Fitting a Minibinder to the Helical Face of a DUF982 Protein

The surface this binder covers belongs to a DUF982 domain-containing protein from a Neorhizobium bacterium. It is a largely helical patch of hydrophobic side chains, interspersed with polar and charged ones, next to the start of the target's chain. The binder has 81 residues and lays its third helix across the patch.

Target sequence: MDNPKVATVKVRLPGEGAYRELTSIVDLADALMKEWPFEGSSPARYRARVKCLDAMNGLCGPEDARTAFIAACREAGIDFVSGWSVCLKRRSEF

Starting binder: DRKERIRRILKIIIKELKKLGIKLYKKGMSEEDVEERFEKIFKKVLEKLRKKGKISSSEIKSYIIWLKLEIQLALRKIEER

Co-folded model of the target and the binder:
Amino acid sequence: MDNPKVATVKVRLPGEGAYRELTSIVDLADALMKEWPFEGSSPARYRARVKCLDAMNGLCGPEDARTAFIAACREAGIDFVSGWSVCLKRRSEF
Amino acid sequence: DRKERIRRILKIIIKELKKLGIKLYKKGMSEEDVEERFEKIFKKVLEKLRKKGKISSSEIKSYIIWLKLEIQLALRKIEER
């Protein structure tokens, strides 16, 4: 299966209101394809898409794609929670 | 085995759709139209396989996401030139 598991990331995408739980490469890629708050140049979002595809093709570890996905969330100001951190002590500020 | 053969065939189909999508994009079709058209075609193939018990519903989503990533990144690469 070309859908490796990743350590859980929870994200709250614009317009969804609730956290979406992401546990696989397909979950990350699906989230990257939804409406994001910034439409301009999004280099971290683009790189996260590349890393997701690379992971599906076995060209990098799935955690590399997760790291790139988190960077994309930071770039866009998307609220997220990772396993060991409450995703910044300020997640409620977003 | 048979499941692995099906997976290889689907990967080949994705590759060929990507090549065709690049051609259509260069001829003026928008990225959105390429994705929508090819997603529709590929979904019909995947649903036939699901009904025959050869793939699961979760695999359909995985393959659709894969096709969309392949197209999006390939077309973005063209724009960077």

At the outset, binder I65, L69 and L73 form a hydrophobic stripe running from target V26 past M33 and L53 to Y46, and binder K61 makes a salt bridge with target D30. Substitutions always refer to the binder, and each design is built on the best design so far. All structures and binding effects here are computed, and would need confirming by experiment.

The first design combines S62R, K68R, E70A and R76Q. S62 only grazes the target, while the other three rest on target M33, L53 and Y46, respectively. The predicted effect is to reduce binding. Q76 and binder Q72 gain hydrogen bonds to target R49, but A70 nearly loses L53 and binder I65 leaves target V26. The lost packing may outweigh the new bonds.

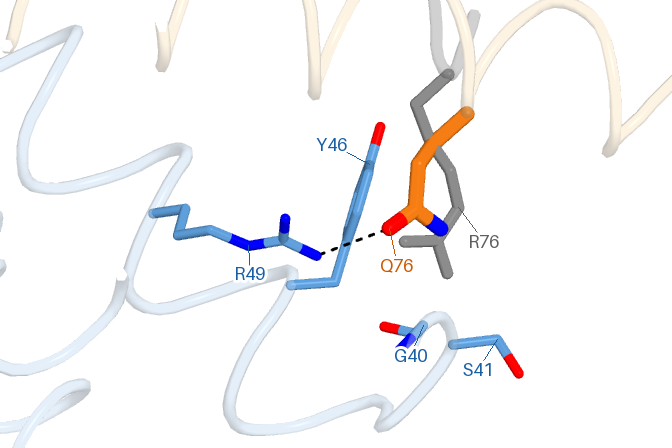
R76Q beside target Y46 and R49, with the old side chain in gray, the new one in orange and target residues in blue. Dashes in these pictures mark polar contacts in a single prediction; the text follows the consensus of the predictions, so the two can differ.

The second design makes K3A, at a first-helix position with no lasting target contact. The computed verdict is neutral. Alanine makes no contact either, which probably explains the indifference, and the lysine stays.

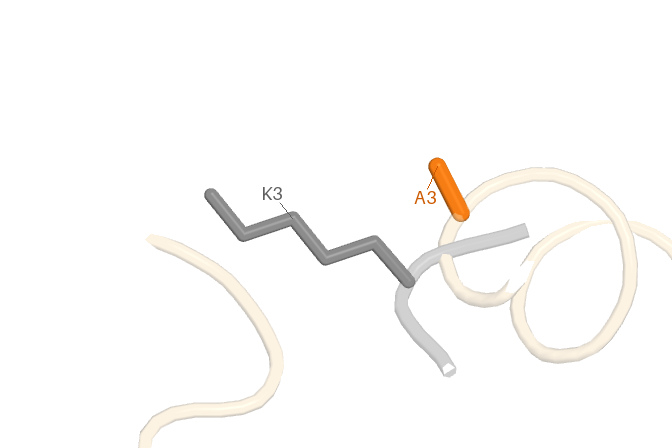
K3A, with no target residue near enough to draw.

The third design brings W66N, L69N, L73W and R76F. W66 lies on target D2 and M56, L69 on M33, R49, C52 and L53, L73 on Y46, R49, V50 and L53, and R76 on Y46. This binder is predicted to bind far more weakly than the starting one. No reliable bound arrangement emerges. Making two hydrophobic residues small and polar while enlarging a third plausibly spoils the fit.

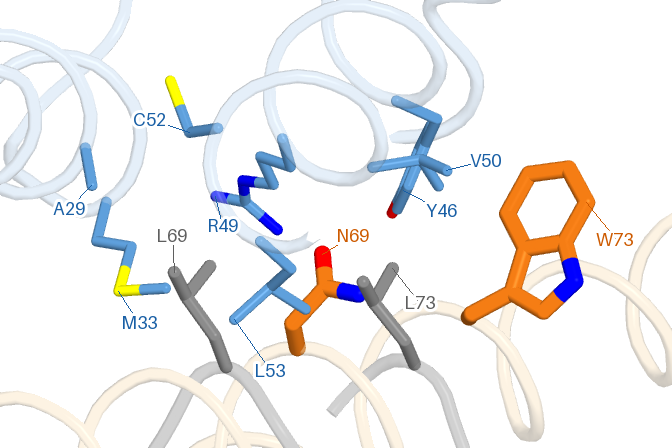
L69N and L73W with target M33, Y46, R49, V50, C52 and L53.

The fourth design carries R7I, K11Y, W66H and E70L. R7 and K11 brush the start of the target chain, W66 covers target D2 and M56, and E70 meets L53. Predicted affinity stands far below that of the best design so far. Y11 hydrogen-bonds to the backbone of target M1 and L70 keeps L53, but H66 reaches only M1. Losing the large ring against M56 may contribute, though four changes share the result.

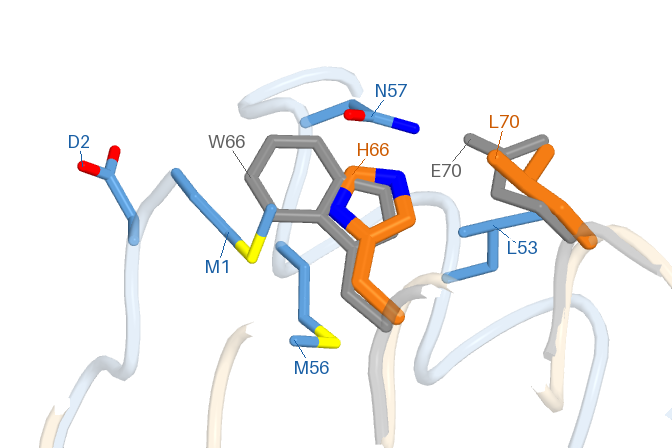
W66H and E70L near target M1, D2, L53, M56 and N57.

The fifth design has R7E, L17H, E70H and R76T. R7 skims target M1 and D2, L17 has no steady partner, and E70 and R76 touch target L53 and Y46. With these swapped in, the binder is expected to bind about as before. H70 and T76 keep the old partners, E7 hydrogen-bonds to the target M1 backbone, and binder W66 bonds to target N57. The added contacts bring no clear benefit, and the starting binder is retained.

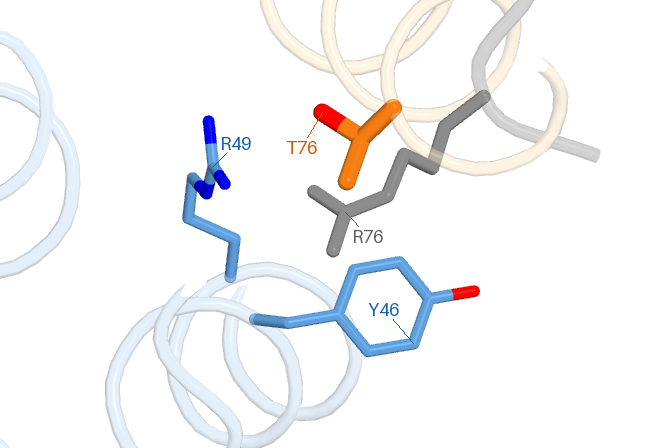
R76T beside target Y46 and R49.

The sixth design reverses a charge with E32K, on the second helix and out of steady contact with the target. Computationally, it looks like a wash. K32 also finds no partner, the likely reason it matters so little. Binder Y63 and W66 settle against target M1 without a clear gain, and E32 stays.

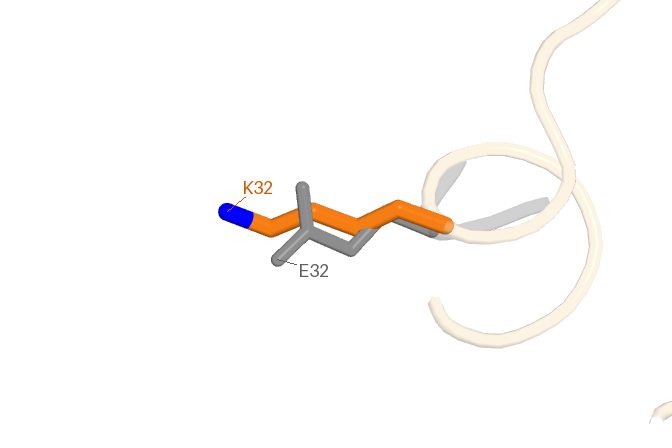
E32K, with no target residue within drawing range.

The seventh design makes L69T, E70D, L73A and R76M, replacing residues that together cover target M33, Y46, R49, V50, C52 and L53. These substitutions sharply reduce predicted binding. The binder adopts a different pose, with T69 on Y46 and R49, A73 on Y46 alone and D70 out of contact. Shrinking both leucines probably leaves too little hydrophobic surface to hold the helix in its original place.

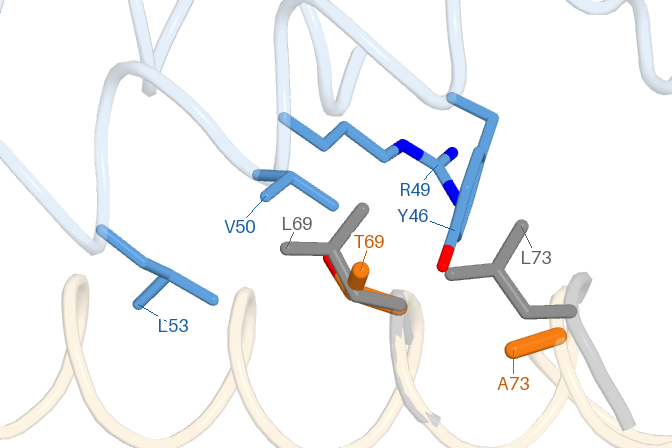
L69T and L73A near target Y46, R49, V50 and L53, with the old binder laid onto the new pose.

The eighth design pairs I65T with R76L. I65 sits against target V26, D30 and M33, and R76 against Y46. The computed verdict is a gain. T65 keeps V26 and hydrogen-bonds to D30, L76 keeps Y46, and binder Q72 bonds to target R49. Threonine seems suited to its mixed surroundings, offering a methyl group for packing and a hydroxyl for the carboxylate. Leucine can cover the tyrosine ring without bringing positive charge near R49. Neither can be credited separately, and both are carried forward.

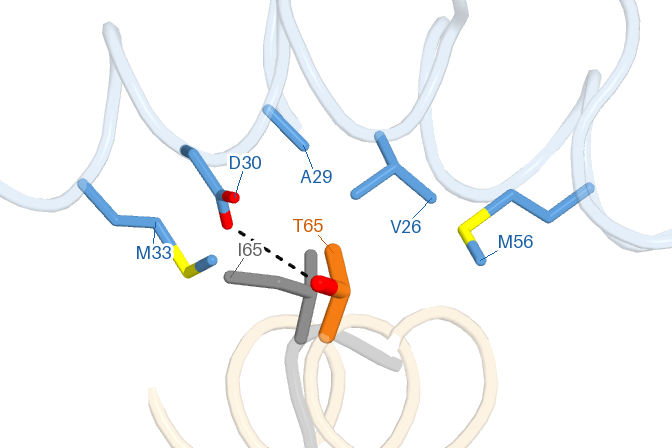
I65T with target V26, A29, D30, M33 and M56.

The ninth design tries E70F alone, where the glutamate leans on target L53. This binder is predicted to bind more weakly than the best design so far. F70 touches the same leucine and gains no other partner. The contacts do not explain the loss, but a hydrophobic neighbor evidently does not guarantee that a hydrophobic substitution will help.

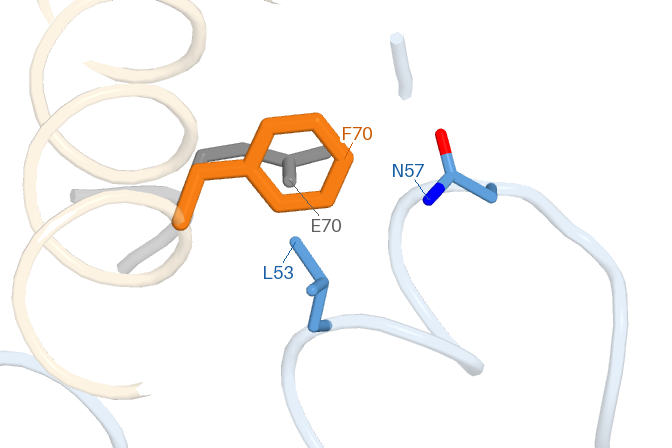
E70F beside target L53 and N57.

The tenth design makes L73I, at the leucine lying among target Y46, R49, V50 and L53. Predicted affinity stands about level with that of the best design so far. Isoleucine keeps all four partners, suggesting that this site accepts either shape of a medium-sized aliphatic side chain. The design is not carried forward.

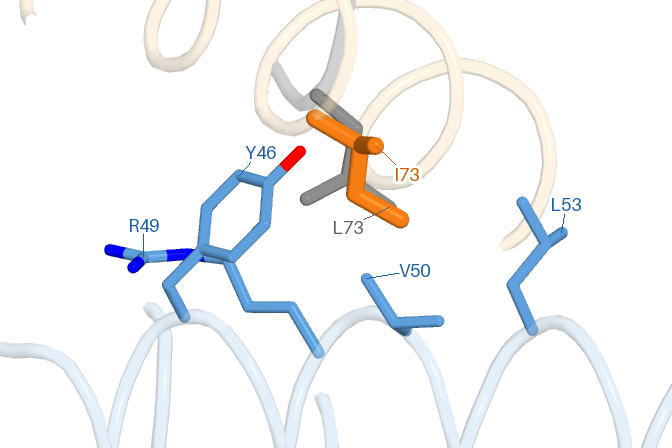
L73I among target Y46, R49, V50 and L53.

The eleventh design combines K61E, L69F, E70S and L76P. K61 rests on target V26, L69 on A29, M33, R49, C52 and L53, E70 on L53, and L76 on Y46. Swap these in and the modelled binder ends up much weaker. It has no dependable docked position. Several causes are plausible: glutamate may repel target D30, phenylalanine may crowd the leucine's site, and proline tends to disrupt a helix.

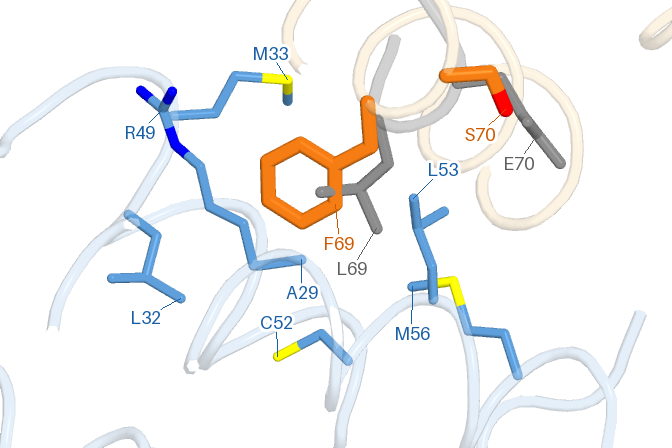
L69F and E70S with target A29, M33, R49, C52 and L53.

The twelfth design carries R7V, E59Q, L73F and K77R. L73 packs against target Y46, R49, V50 and L53, R7 and K77 touch the target only lightly, and E59 has no steady contact. In the prediction, this looks like a downgrade. F73 keeps all four partners, but binder L69 loses target A29 and R77 finds no partner. The larger ring may nudge the helix out of its best fit, although it is not tested alone.

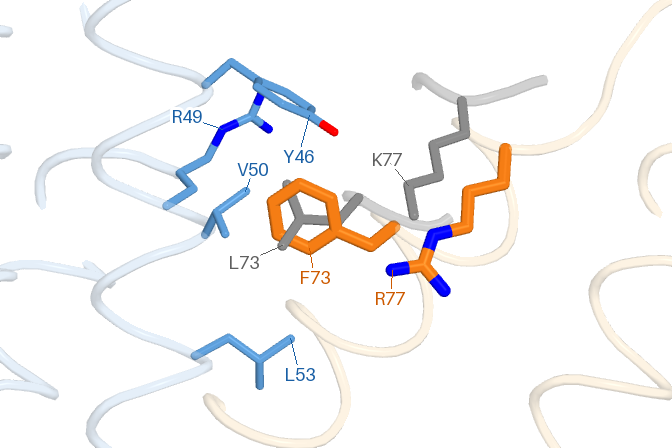
L73F and K77R near target Y46, R49, V50 and L53.

The thirteenth design pairs E59M with L69I. E59 has no regular partner, whereas L69 nestles among target A29, M33, R49, C52 and L53. The predicted effect is a large drop in binding. M59 stays clear of the target and I69 loses C52. Binder T65 also loses its bond to target D30, and binder L73 leaves target L53. Position 69 is the likelier cause: isoleucine branches closer to the backbone than leucine and may seat the helix differently.

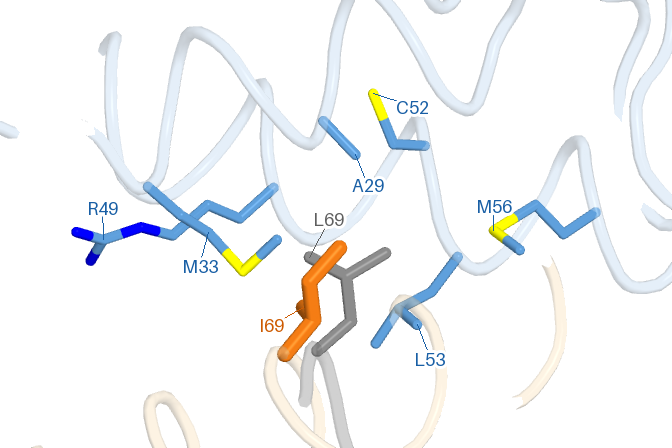
L69I among target A29, M33, R49, C52, L53 and M56.

The fourteenth design makes R7K and Q72Y. R7 grazes target M1 and D2, while Q72 touches M33 and hydrogen-bonds to R49. The computed verdict is a large loss. Y72 preserves both interactions and adds packing on R49, though binder K68 loses target M33. The ring may displace its neighbor, but the contacts hardly account for so large a drop.

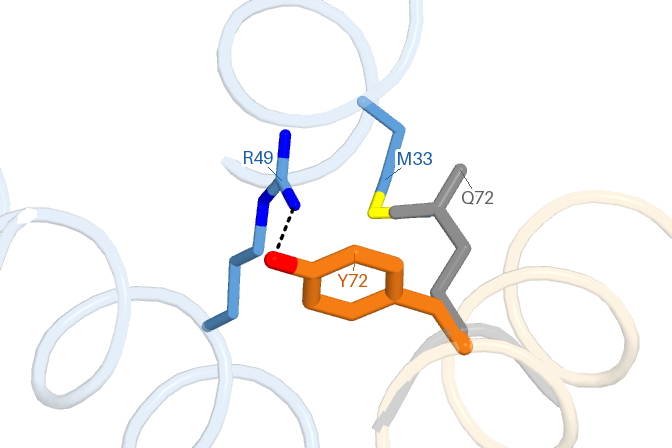
Q72Y beside target M33 and R49.

The fifteenth design has K11N, K68Y, L69I and L76F. K11 brushes target N57, K68 lies on M33, L69 occupies its central site, and L76 covers Y46. This binder is expected to bind far more weakly than the best design so far. The new rings reach target K34 and S41, but I69 keeps only M33 and L53, and the bond from binder T65 to target D30 disappears again. Extra contacts at the margins seem unable to repay a poorer fit in the center.

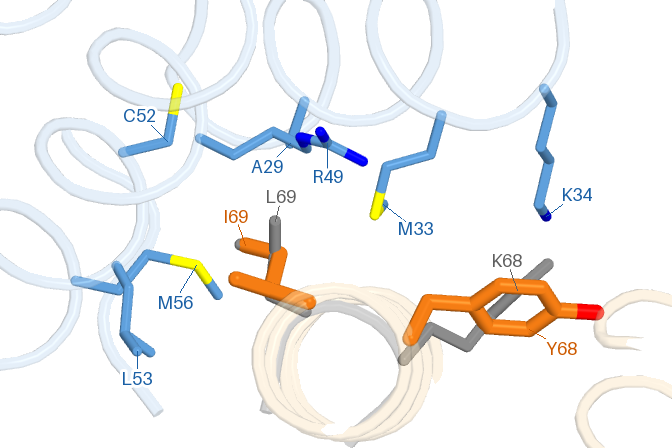
L69I and K68Y with target A29, M33, K34, R49, C52 and L53.

The sixteenth design makes W66Y alone, at a tryptophan that now rests on target L53. Predicted affinity stands above that of the best design so far. Y66 packs against target M1, L53, M56 and N57 and hydrogen-bonds to N57, while binder K11 and Y63 gain contacts with M1. The narrower ring probably fits better among the methionines, and tyrosine's polar tip suits a site bordered by asparagine. Y66 is carried forward.

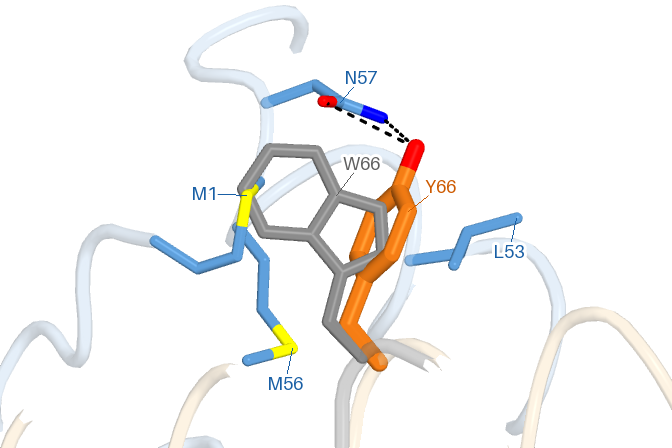
W66Y with target M1, L53, M56 and N57.

The seventeenth design combines R7L, Y63L, E70Q and K77I. Here R7 forms a salt bridge with target D2, Y63 hydrogen-bonds to the M1 backbone, E70 touches L53, and K77 skims Y46. With these in place, the modelled binder ends up much weaker. The pose shifts: I77 packs on target Y46, R49 and V50, Q70 moves to M56 and N57, and binder K61 leaves target V26. Both original polar links to the start of the target chain are gone, and the new contacts may come at the expense of a better-seated helix.

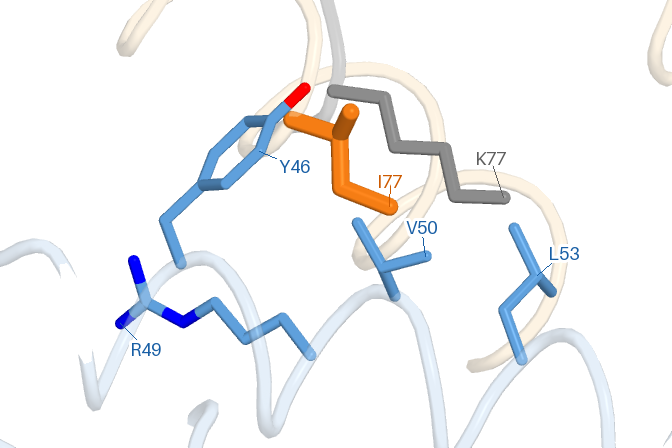
K77I near target Y46, R49, V50 and L53, with the old binder laid onto the new pose.

The eighteenth design carries R7D, E31S, L73I and K77R. R7 pairs with target D2, E31 has no steady contact, L73 lies among Y46, R49, V50 and L53, and K77 grazes Y46. Computationally, it looks like an upgrade. D7 hydrogen-bonds to the target M1 backbone, R77 bonds to Y46, and S31 stays out of contact. I73 keeps its four partners, and binder L76 adds target R49. Since L73I alone was neutral earlier, the new bonds at either end of the interface may supply the gain, but no substitution is isolated. All four are kept.

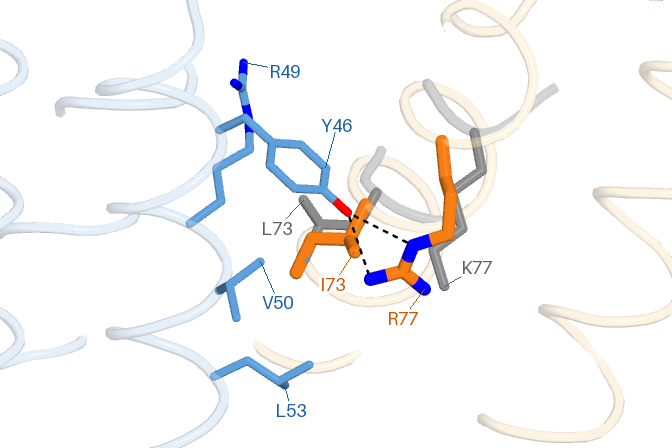
L73I and K77R with target Y46, R49, V50 and L53.

This design is the best overall, with predicted binding far better than the start and a confidently modelled interface. It carries R7D, E31S, I65T, W66Y, L73I, R76L and K77R.

Final binder: DRKERIDRILKIIIKELKKLGIKLYKKGMSSEDVEERFEKIFKKVLEKLRKKGKISSSEIKSYITYLKLEIQIALLRIEER

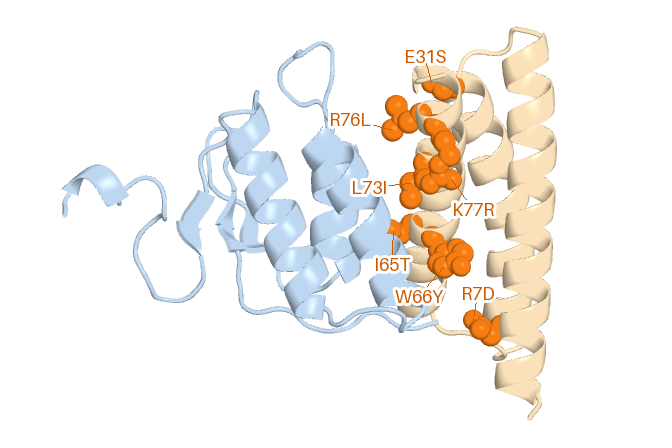
The final complex, with the target in pale blue, the binder in pale orange and side chains that differ from the start as orange spheres.

For this target, the predictions favor a helix with a closely fitted aliphatic center. Binder position 69 is best left as leucine, against target A29, M33, R49, C52 and L53: every design replacing it fares far worse, although each carries other changes too. Position 73 accepts leucine or isoleucine against target Y46, V50 and L53. Tyrosine at 66, among target M1, L53, M56 and N57, is the one improvement traced to a single substitution.

Around that center, the predictions favor side chains that can pack and make polar bonds: binder K61 and T65 for target V26 and D30, and binder Q72 for target R49. Binder L76 and R77 cover and bond to target Y46 at one end, while binder D7 meets the target M1 backbone at the other, though support for these comes only from combinations. The predictions disfavor phenylalanine at 70, and combinations that shrink the central leucines or put aromatic rings at 68, 69, 72, 73 or 76. Added bulk and added contacts are no substitute for keeping the helix well seated.